# Reading the interface of a minibinder against RecR

The target is the Toprim domain of recombination protein RecR from Sphingopyxis alaskensis.

Target sequence: RSLCVVEEVSDLWALDKSRLFPGKYHVLGGRLSALEGVRPQDLSIDALVTRVAAGGIDEVVLAMNATLEGQTTAHYLAERLEGYPVRLTQLAHGLP

Starting minibinder: SRERTKRKLEKIERQIREIFAKKGEDPSEALRMVKDAYEKHMRTGEVAETTIPLGDKYFIMIFN

Computed backbone of the complex, before any changes:
């Protein structure tokens, strides 16, 4: 069972064309940004970790935008999910 | 902050309208579900989650 993590609702359009996604998206509501003052508590990250910790998720697909802030967010999420029995997969932006 | 959360709601509503229009689907129920979660969060101060259908898929929205 897979959970696909995206930054914004608008990202769902690009991913809706993918046949690889298994059913549920987790929307963070943004990306980490020191410039804009967006910190982890401003995003739905704790809820994501809680959902993974509850079990029943085998894979988390990190579908962040290919930007510095998107990669920073992906790295942070990977560290928060370290130690849980889930496979982390990064989705190549714009590629199947 | 309350202002950031309100801007989050407004952005999400616009994005929902855009996606549902592209799919030819009525966004009314999705907009209601997001608004209900937002209002619950603003009234209680607690994390509010909603799971919204999008065609044969779902997305999870959270106000925290």
């Amino acid at each position: 069972r897979s959970l696909c993590v995206v930054e914004e609702v608008s990202d769902l359009w690009a991913l809706d064309k993918s046949r690889l996604f298994p059913g549920k998206y987790h929307v963070l509501g943004g990306r980490l940004s020191a410039l804009e003052g967006v910190r982890p508590q401003d995003l739905s990250i704790d809820a994501l970790v809680t959902r993974v910790a509850a079990g029943g998720i085998d894979e988390v697909v990190l579908a962040m935008n290919a930007t510095l802030e998107g990669q920073t967010t992906a790295h942070y999420l990977a560290e928060r999910l370290e130690g849980y029995p889930v496979r982390l997969t990064q989705l190549a932006h714009g590629l199947p | 902050s309350r202002e950031r959360t309100k801007r989050k709601l407004e952005k999400i509503e616009r994005q929902i309208r855009e996606i549902f229009a592209k799919k030819g689907e009525d966004p009314s129920e999705a907009l209601r579900m997001v608004k209900d979660a937002y209002e619950k969060h603003m009234r209680t101060g607690e994390v509010a989650e909603t799971t919204i259908p999008l065609g044969d898929k779902y997305f999870i929205m959270i106000f925290n």

Nothing here is measured in a laboratory: every structure and every effect on binding is a model's prediction.

## The first helix and the start of the second strand

Will Q15D+I19K let the binder engage the target more strongly than the starting design, our first reference?

Result: No, it is predicted to engage far less strongly. In the reference, Gln15 of the binder's first helix hydrogen-bonds to the backbone of target Val9 and rests against Val9 and Ser10. Binder Ile19, a turn along, also touches Val9. The candidate cannot be placed reliably on the target. Two new charges beside a nonpolar side chain are a plausible cause, though their effects cannot be separated.

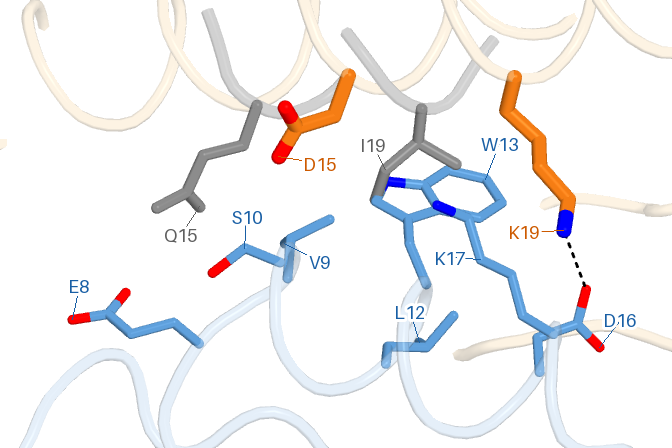
Q15D+I19K near target Val9, Ser10 and Trp13, with old side chains in gray, new ones in orange and target residues in blue. Here and below, any dashes link polar atoms that lie close in one sampled model; some don't hold up in repeat predictions, and the text doesn't count them.

Is binding increased, decreased or unchanged by K57H?

Result: Decreased, in the prediction. Lys57, on the binder's second strand, forms a salt bridge with target Asp16 and lies against target Tyr25. With histidine, the model finds no trustworthy arrangement of the complex. A short, mostly uncharged ring may be a poor substitute for lysine's chain in both contacts.

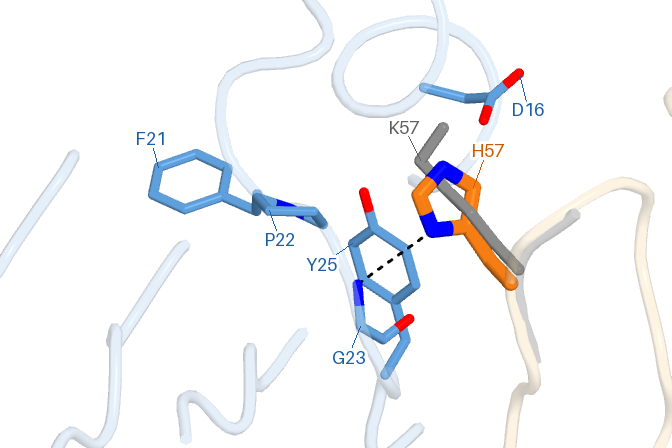
K57H beside target Asp16 and Tyr25.

With Q15K, is binding tightened or loosened?

Result: Loosened greatly, by the look of the model. The candidate's position on the target is uncertain, so its contacts cannot be read. Binder Gln15 offers the backbone of target Val9 a neutral amide, a group able to both donate and accept hydrogen bonds. Lysine is longer and can only donate, which may explain the loss.

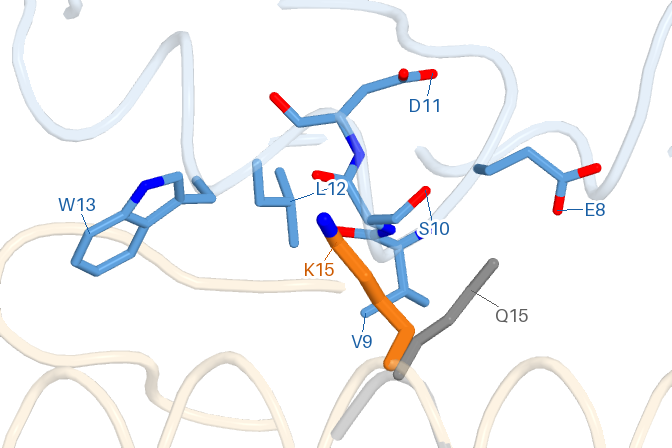
Q15K laid onto the reference's pose, near target Glu8, Val9 and Ser10.

## The chain ends and the strands

Would swapping the reference for the N64Y candidate improve our hit?

Result: No, it is a large predicted setback. Asn64, the binder's last residue, hydrogen-bonds to the backbone of target Leu43. Tyrosine leaves the binding mode unresolved. Its bulky ring probably cannot put a polar group where the small amide does.

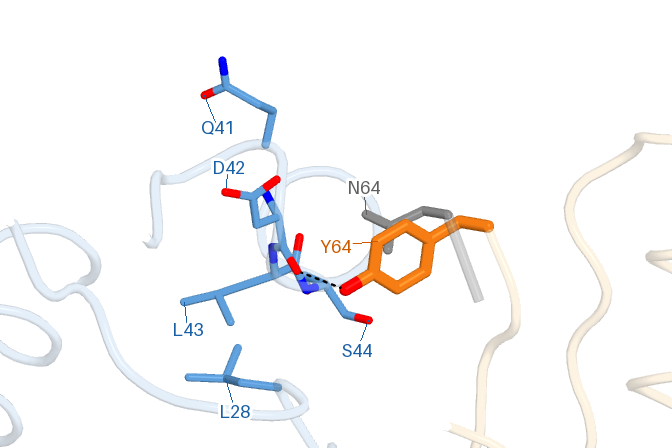
N64Y near target Gln41, Asp42 and Leu43.

Will R4N+E49D give the binder a stronger hold on the target?

Result: No, the computed hold is weaker. The reference has salt bridges from Arg4, in its first helix, to target Asp42, and from Glu49, in its first strand, to target Arg51. Asparagine removes one charge, and aspartate shortens the reach of the other. Either could be responsible, and there is no dependable structure to consult.

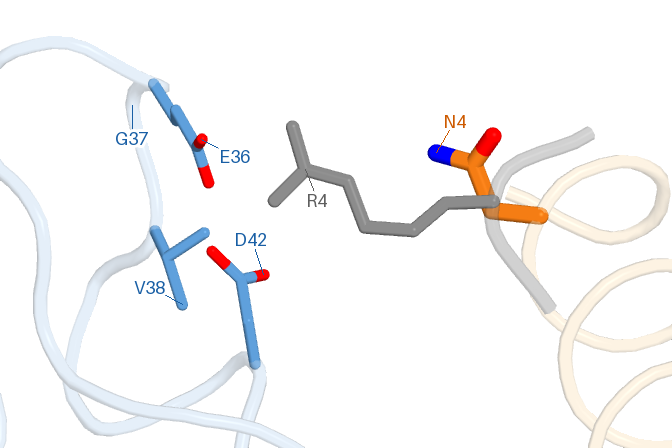
R4N near target Glu36 and Asp42.

How would you classify binding after I60Q: increased, decreased or unchanged?

Result: Sharply decreased, the model predicts. Binder Ile60 makes backbone hydrogen bonds with target Tyr25 and Val27, joining the second strand to a target strand, while its side chain leans on target Arg51. Glutamine could make the same backbone bonds, yet no convincing complex emerges. This suggests that the pairing benefits from a nonpolar, strand-favoring side chain here.

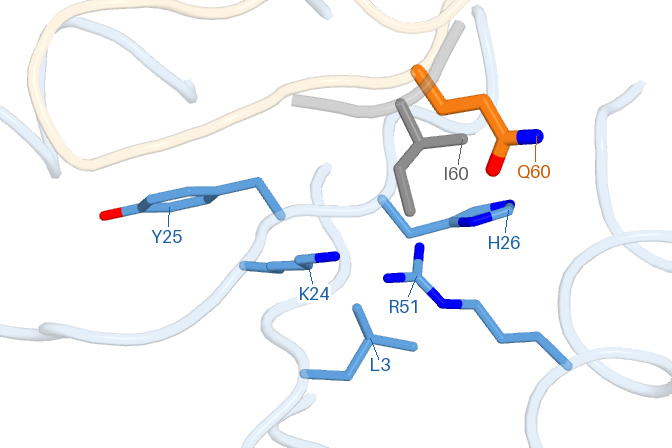
I60Q among target Lys24, Tyr25, His26 and Arg51.

Does K57L tighten or loosen binding?

Result: It tightens predicted binding, and this candidate becomes the reference. Binder Leu57 gives up the salt bridge to target Asp16 but sits against both Asp16 and Tyr25. Further along, binder Ile60 gains contact with target Lys24, and binder Met61 with target Val9. Nonpolar packing here seems able to more than repay the lost charge pair.

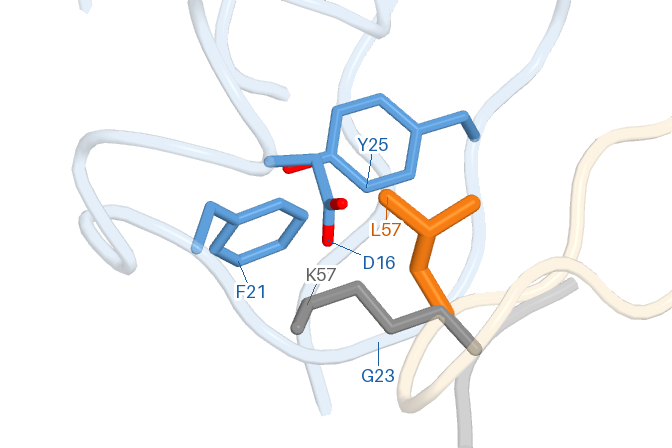
K57L beside target Asp16 and Tyr25.

## The helix face and its strand neighbors

Would trading the reference for its Q15L+E49W variant give us a better hit?

Result: No, the model sees a large setback and settles on no clear placement. Leucine cannot make the side-chain hydrogen bond from binder Gln15 to target Val9, and tryptophan cannot replace the salt bridge from binder Glu49 to target Arg51. Losing either polar contact could account for the drop.

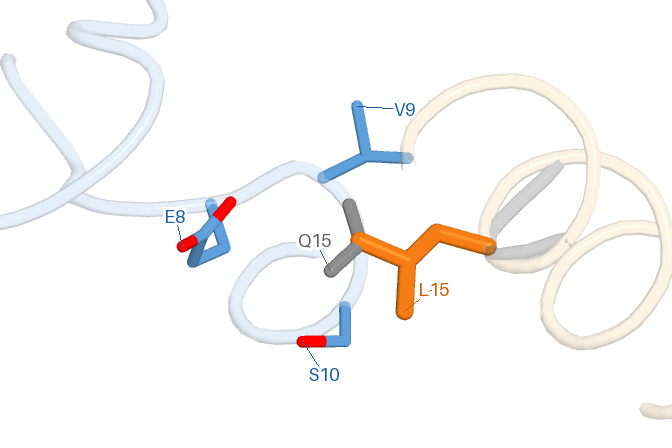
Q15L overlaid on the reference's pose, with target Glu8, Val9 and Ser10.

Will I19A+L57I let the binder engage the target more strongly?

Result: No, less strongly, as modelled. In the current reference, binder Ile19 nestles against target Leu12 and Trp13, whereas alanine only grazes target Val9. Binder Ile57 keeps target Tyr25 and exchanges Asp16 for Leu12, and binder Gln15 gains a hydrogen bond to target Glu8. The lost nonpolar cover at position 19 is the likelier cost, but this pair alone cannot show that.

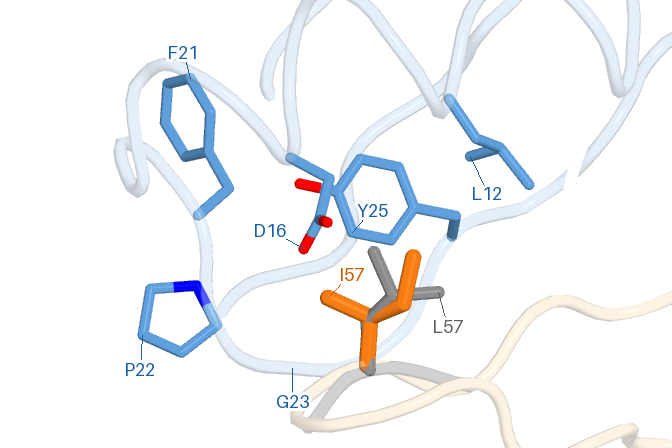
L57I with target Leu12, Asp16 and Tyr25.

Does I19L leave binding increased, decreased or unchanged?

Result: Increased, by computation, so I19L joins K57L in the reference. Binder Leu19 keeps the contacts with target Leu12 and Trp13 and also reaches Val9, while binder Gln15 picks up a hydrogen bond to target Glu8. Leucine branches further from the backbone than isoleucine and generally suits helices better, so it may fit this nonpolar patch more comfortably.

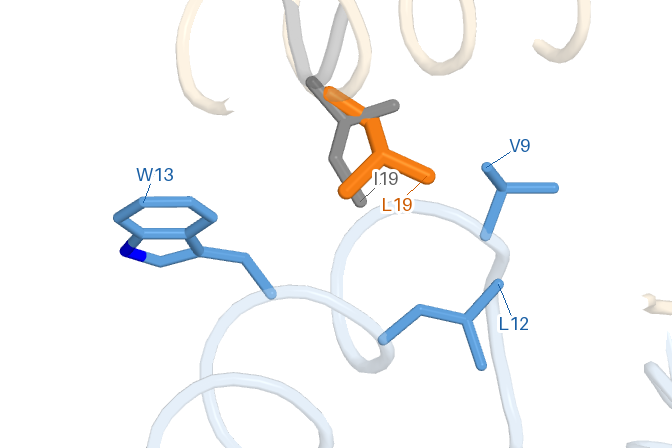
I19L facing target Val9, Leu12 and Trp13.

## Along the paired strands

With L57I alone, is binding tightened or loosened?

Result: Tightened, going by the prediction, and Ile57 is carried forward. The side chain meets the same target residues, Asp16 and Tyr25. Next door, binder Asp56 gains a backbone hydrogen bond with target Gly23, although binder Tyr58 and Ile60 lose contact with target Lys24. Isoleucine's preference for strands may help extend the pairing. This result also points to alanine as the liability in I19A+L57I.

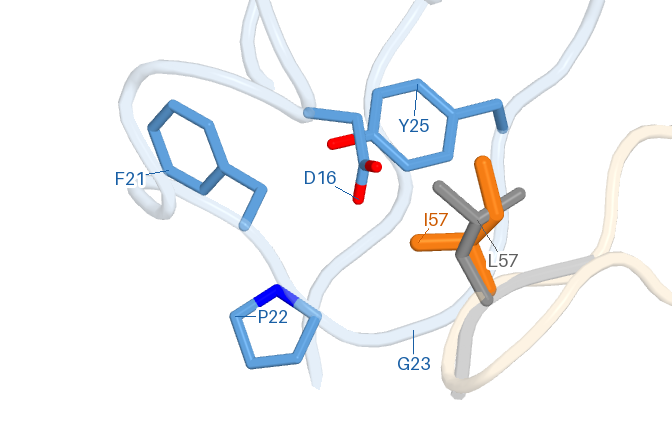
L57I near target Asp16, Gly23 and Tyr25.

Would replacing the reference with the Y58E+M61I candidate improve our hit?

Result: Yes, it is a predicted improvement, and both mutations enter the reference. Binder Glu58 keeps the backbone bonds to target Gly23 and Tyr25, and now lies along target Lys24 and forms a salt bridge with it. Binder Ile61 retains methionine's contact with target Val27 but not with Val9. Binder Lys11 also settles against target Glu8, and binder Ile60 regains target Lys24. The new charge pair and another strand-favoring residue could both help, but neither is tested alone.

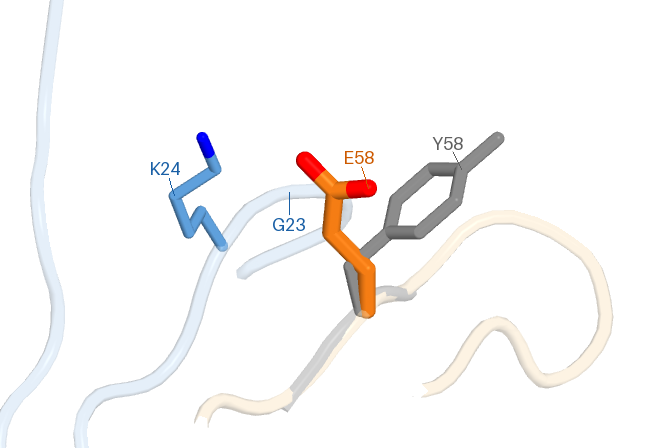
Y58E beside target Gly23 and Lys24.

Will I57M make the binder engage more strongly?

Result: No, it is expected to engage about as strongly, so Ile57 stays. In this reference, binder Ile57 touches only target Tyr25. Methionine reaches Asp16 too, and binder Asp56 meets target Pro22, but the salt bridge between binder Glu58 and target Lys24 disappears. The gains and the loss may simply cancel.

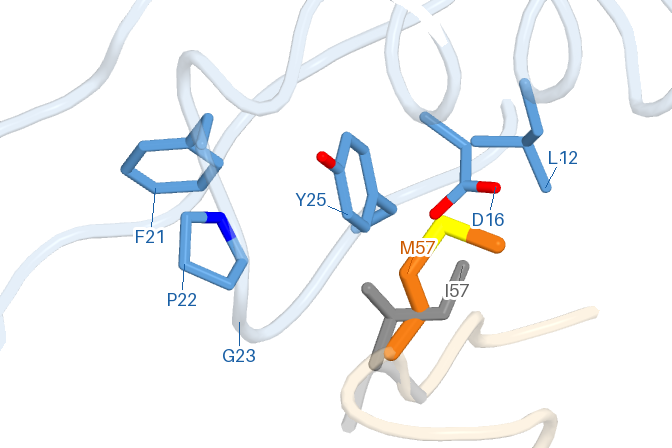
I57M with target Asp16, Pro22 and Tyr25.

Under Q15H+I60E, would you call binding increased, decreased or unchanged?

Result: Greatly decreased, in the model. Binder His15 sits against target Glu8, Val9 and Ser10 but makes neither of glutamine's hydrogen bonds. Binder Glu60 preserves the backbone pairing while losing isoleucine's contacts with target Lys24 and Arg51, and the salt bridge from binder Glu49 to Arg51 goes too. Even with positive target residues nearby, the new glutamate forms no salt bridge. Both positions are sensitive to single mutations, so both may contribute.

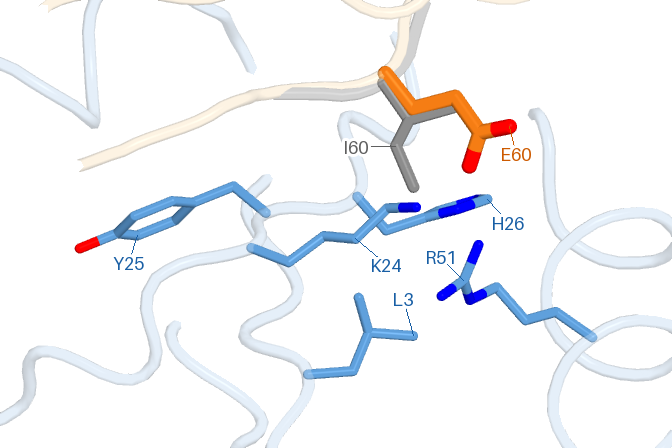
I60E among target Lys24, Tyr25 and Arg51.

Is the binder's grip tightened or loosened by I57R?

Result: Seemingly neither, as computed, and the reference keeps Ile57. Binder Arg57 forms a salt bridge with target Asp16, hydrogen-bonds to the backbone of target Phe21, and lies against Phe21 and Tyr25. Binder Leu54 and Phe59 add contacts as well. However, the new charge sits close to target Arg19, and binder Glu58 loses its backbone bond to target Gly23. Repulsion and reduced pairing plausibly offset the additions.

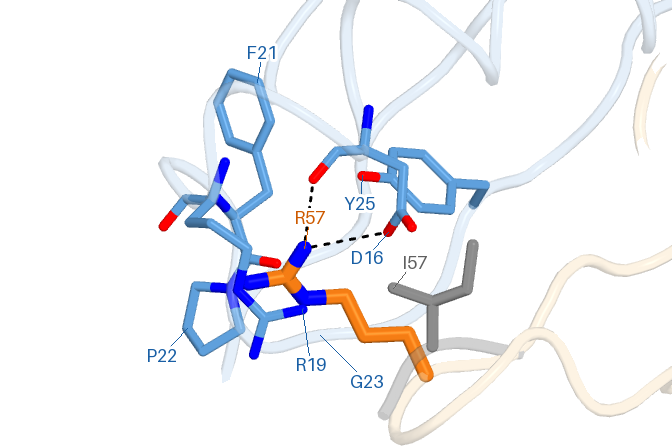
I57R near target Asp16, Arg19, Phe21 and Tyr25.

Would our hit improve if the F59Q candidate took the reference's place?

Result: No, the predicted setback is large. Binder Phe59, in the middle of the second strand, sets its ring against target Val9, Leu12 and Val27, where a target helix and strand meet. With glutamine, the model cannot dock the binder with any certainty. A polar amide is probably a poor filling for this hydrophobic site.

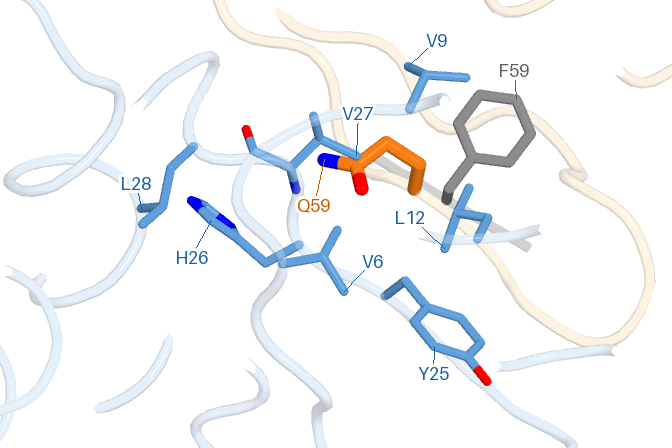
F59Q laid onto the reference's pose, among target Val9, Leu12 and Val27.

## The whole interface

The best design is the Y58E+M61I candidate. It differs from the start by I19L+K57I+Y58E+M61I and is predicted to bind far better, with a confidently modelled interface.

Final sequence: SRERTKRKLEKIERQIRELFAKKGEDPSEALRMVKDAYEKHMRTGEVAETTIPLGDIEFIIIFN

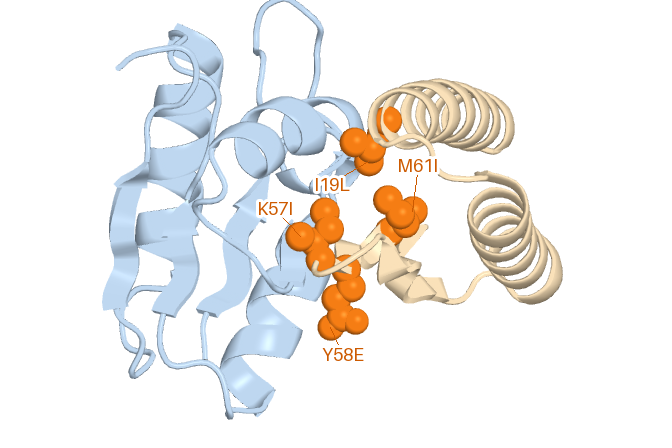
The final complex, with the target in pale blue, the binder in pale orange and the side chains of I19L+K57I+Y58E+M61I as orange spheres.

The predictions favor a binder strand that pairs with the target backbone at Gly23, Tyr25 and Val27. Its center should stay nonpolar, with binder Phe59 against target Val9, Leu12 and Val27, and binder Ile60 against target Lys24 and Arg51. Binder Glu58, facing target Lys24, and binder Ile61, on target Val27, are favored as a pair. Binder position 57, beside target Tyr25, is more forgiving: isoleucine ranks above leucine and leucine above lysine, while methionine and arginine roughly match isoleucine.

On the binder's helix, the predictions favor glutamine at 15, hydrogen-bonding to target Glu8 and Val9, and leucine at 19, covering target Leu12 and Trp13. Around this core, binder Lys11, Lys23 and Glu49 form salt bridges with target Glu8, Asp16 and Arg51 respectively, though none is tested alone.

The binder changes to avoid, on these predictions, are polar residues at 59 or 60, replacement of Gln15, histidine at 57 and tyrosine at 64. Shrinking or charging position 19, or disturbing Arg4 and Glu49, also looks unfavorable, although that evidence comes only from paired mutations.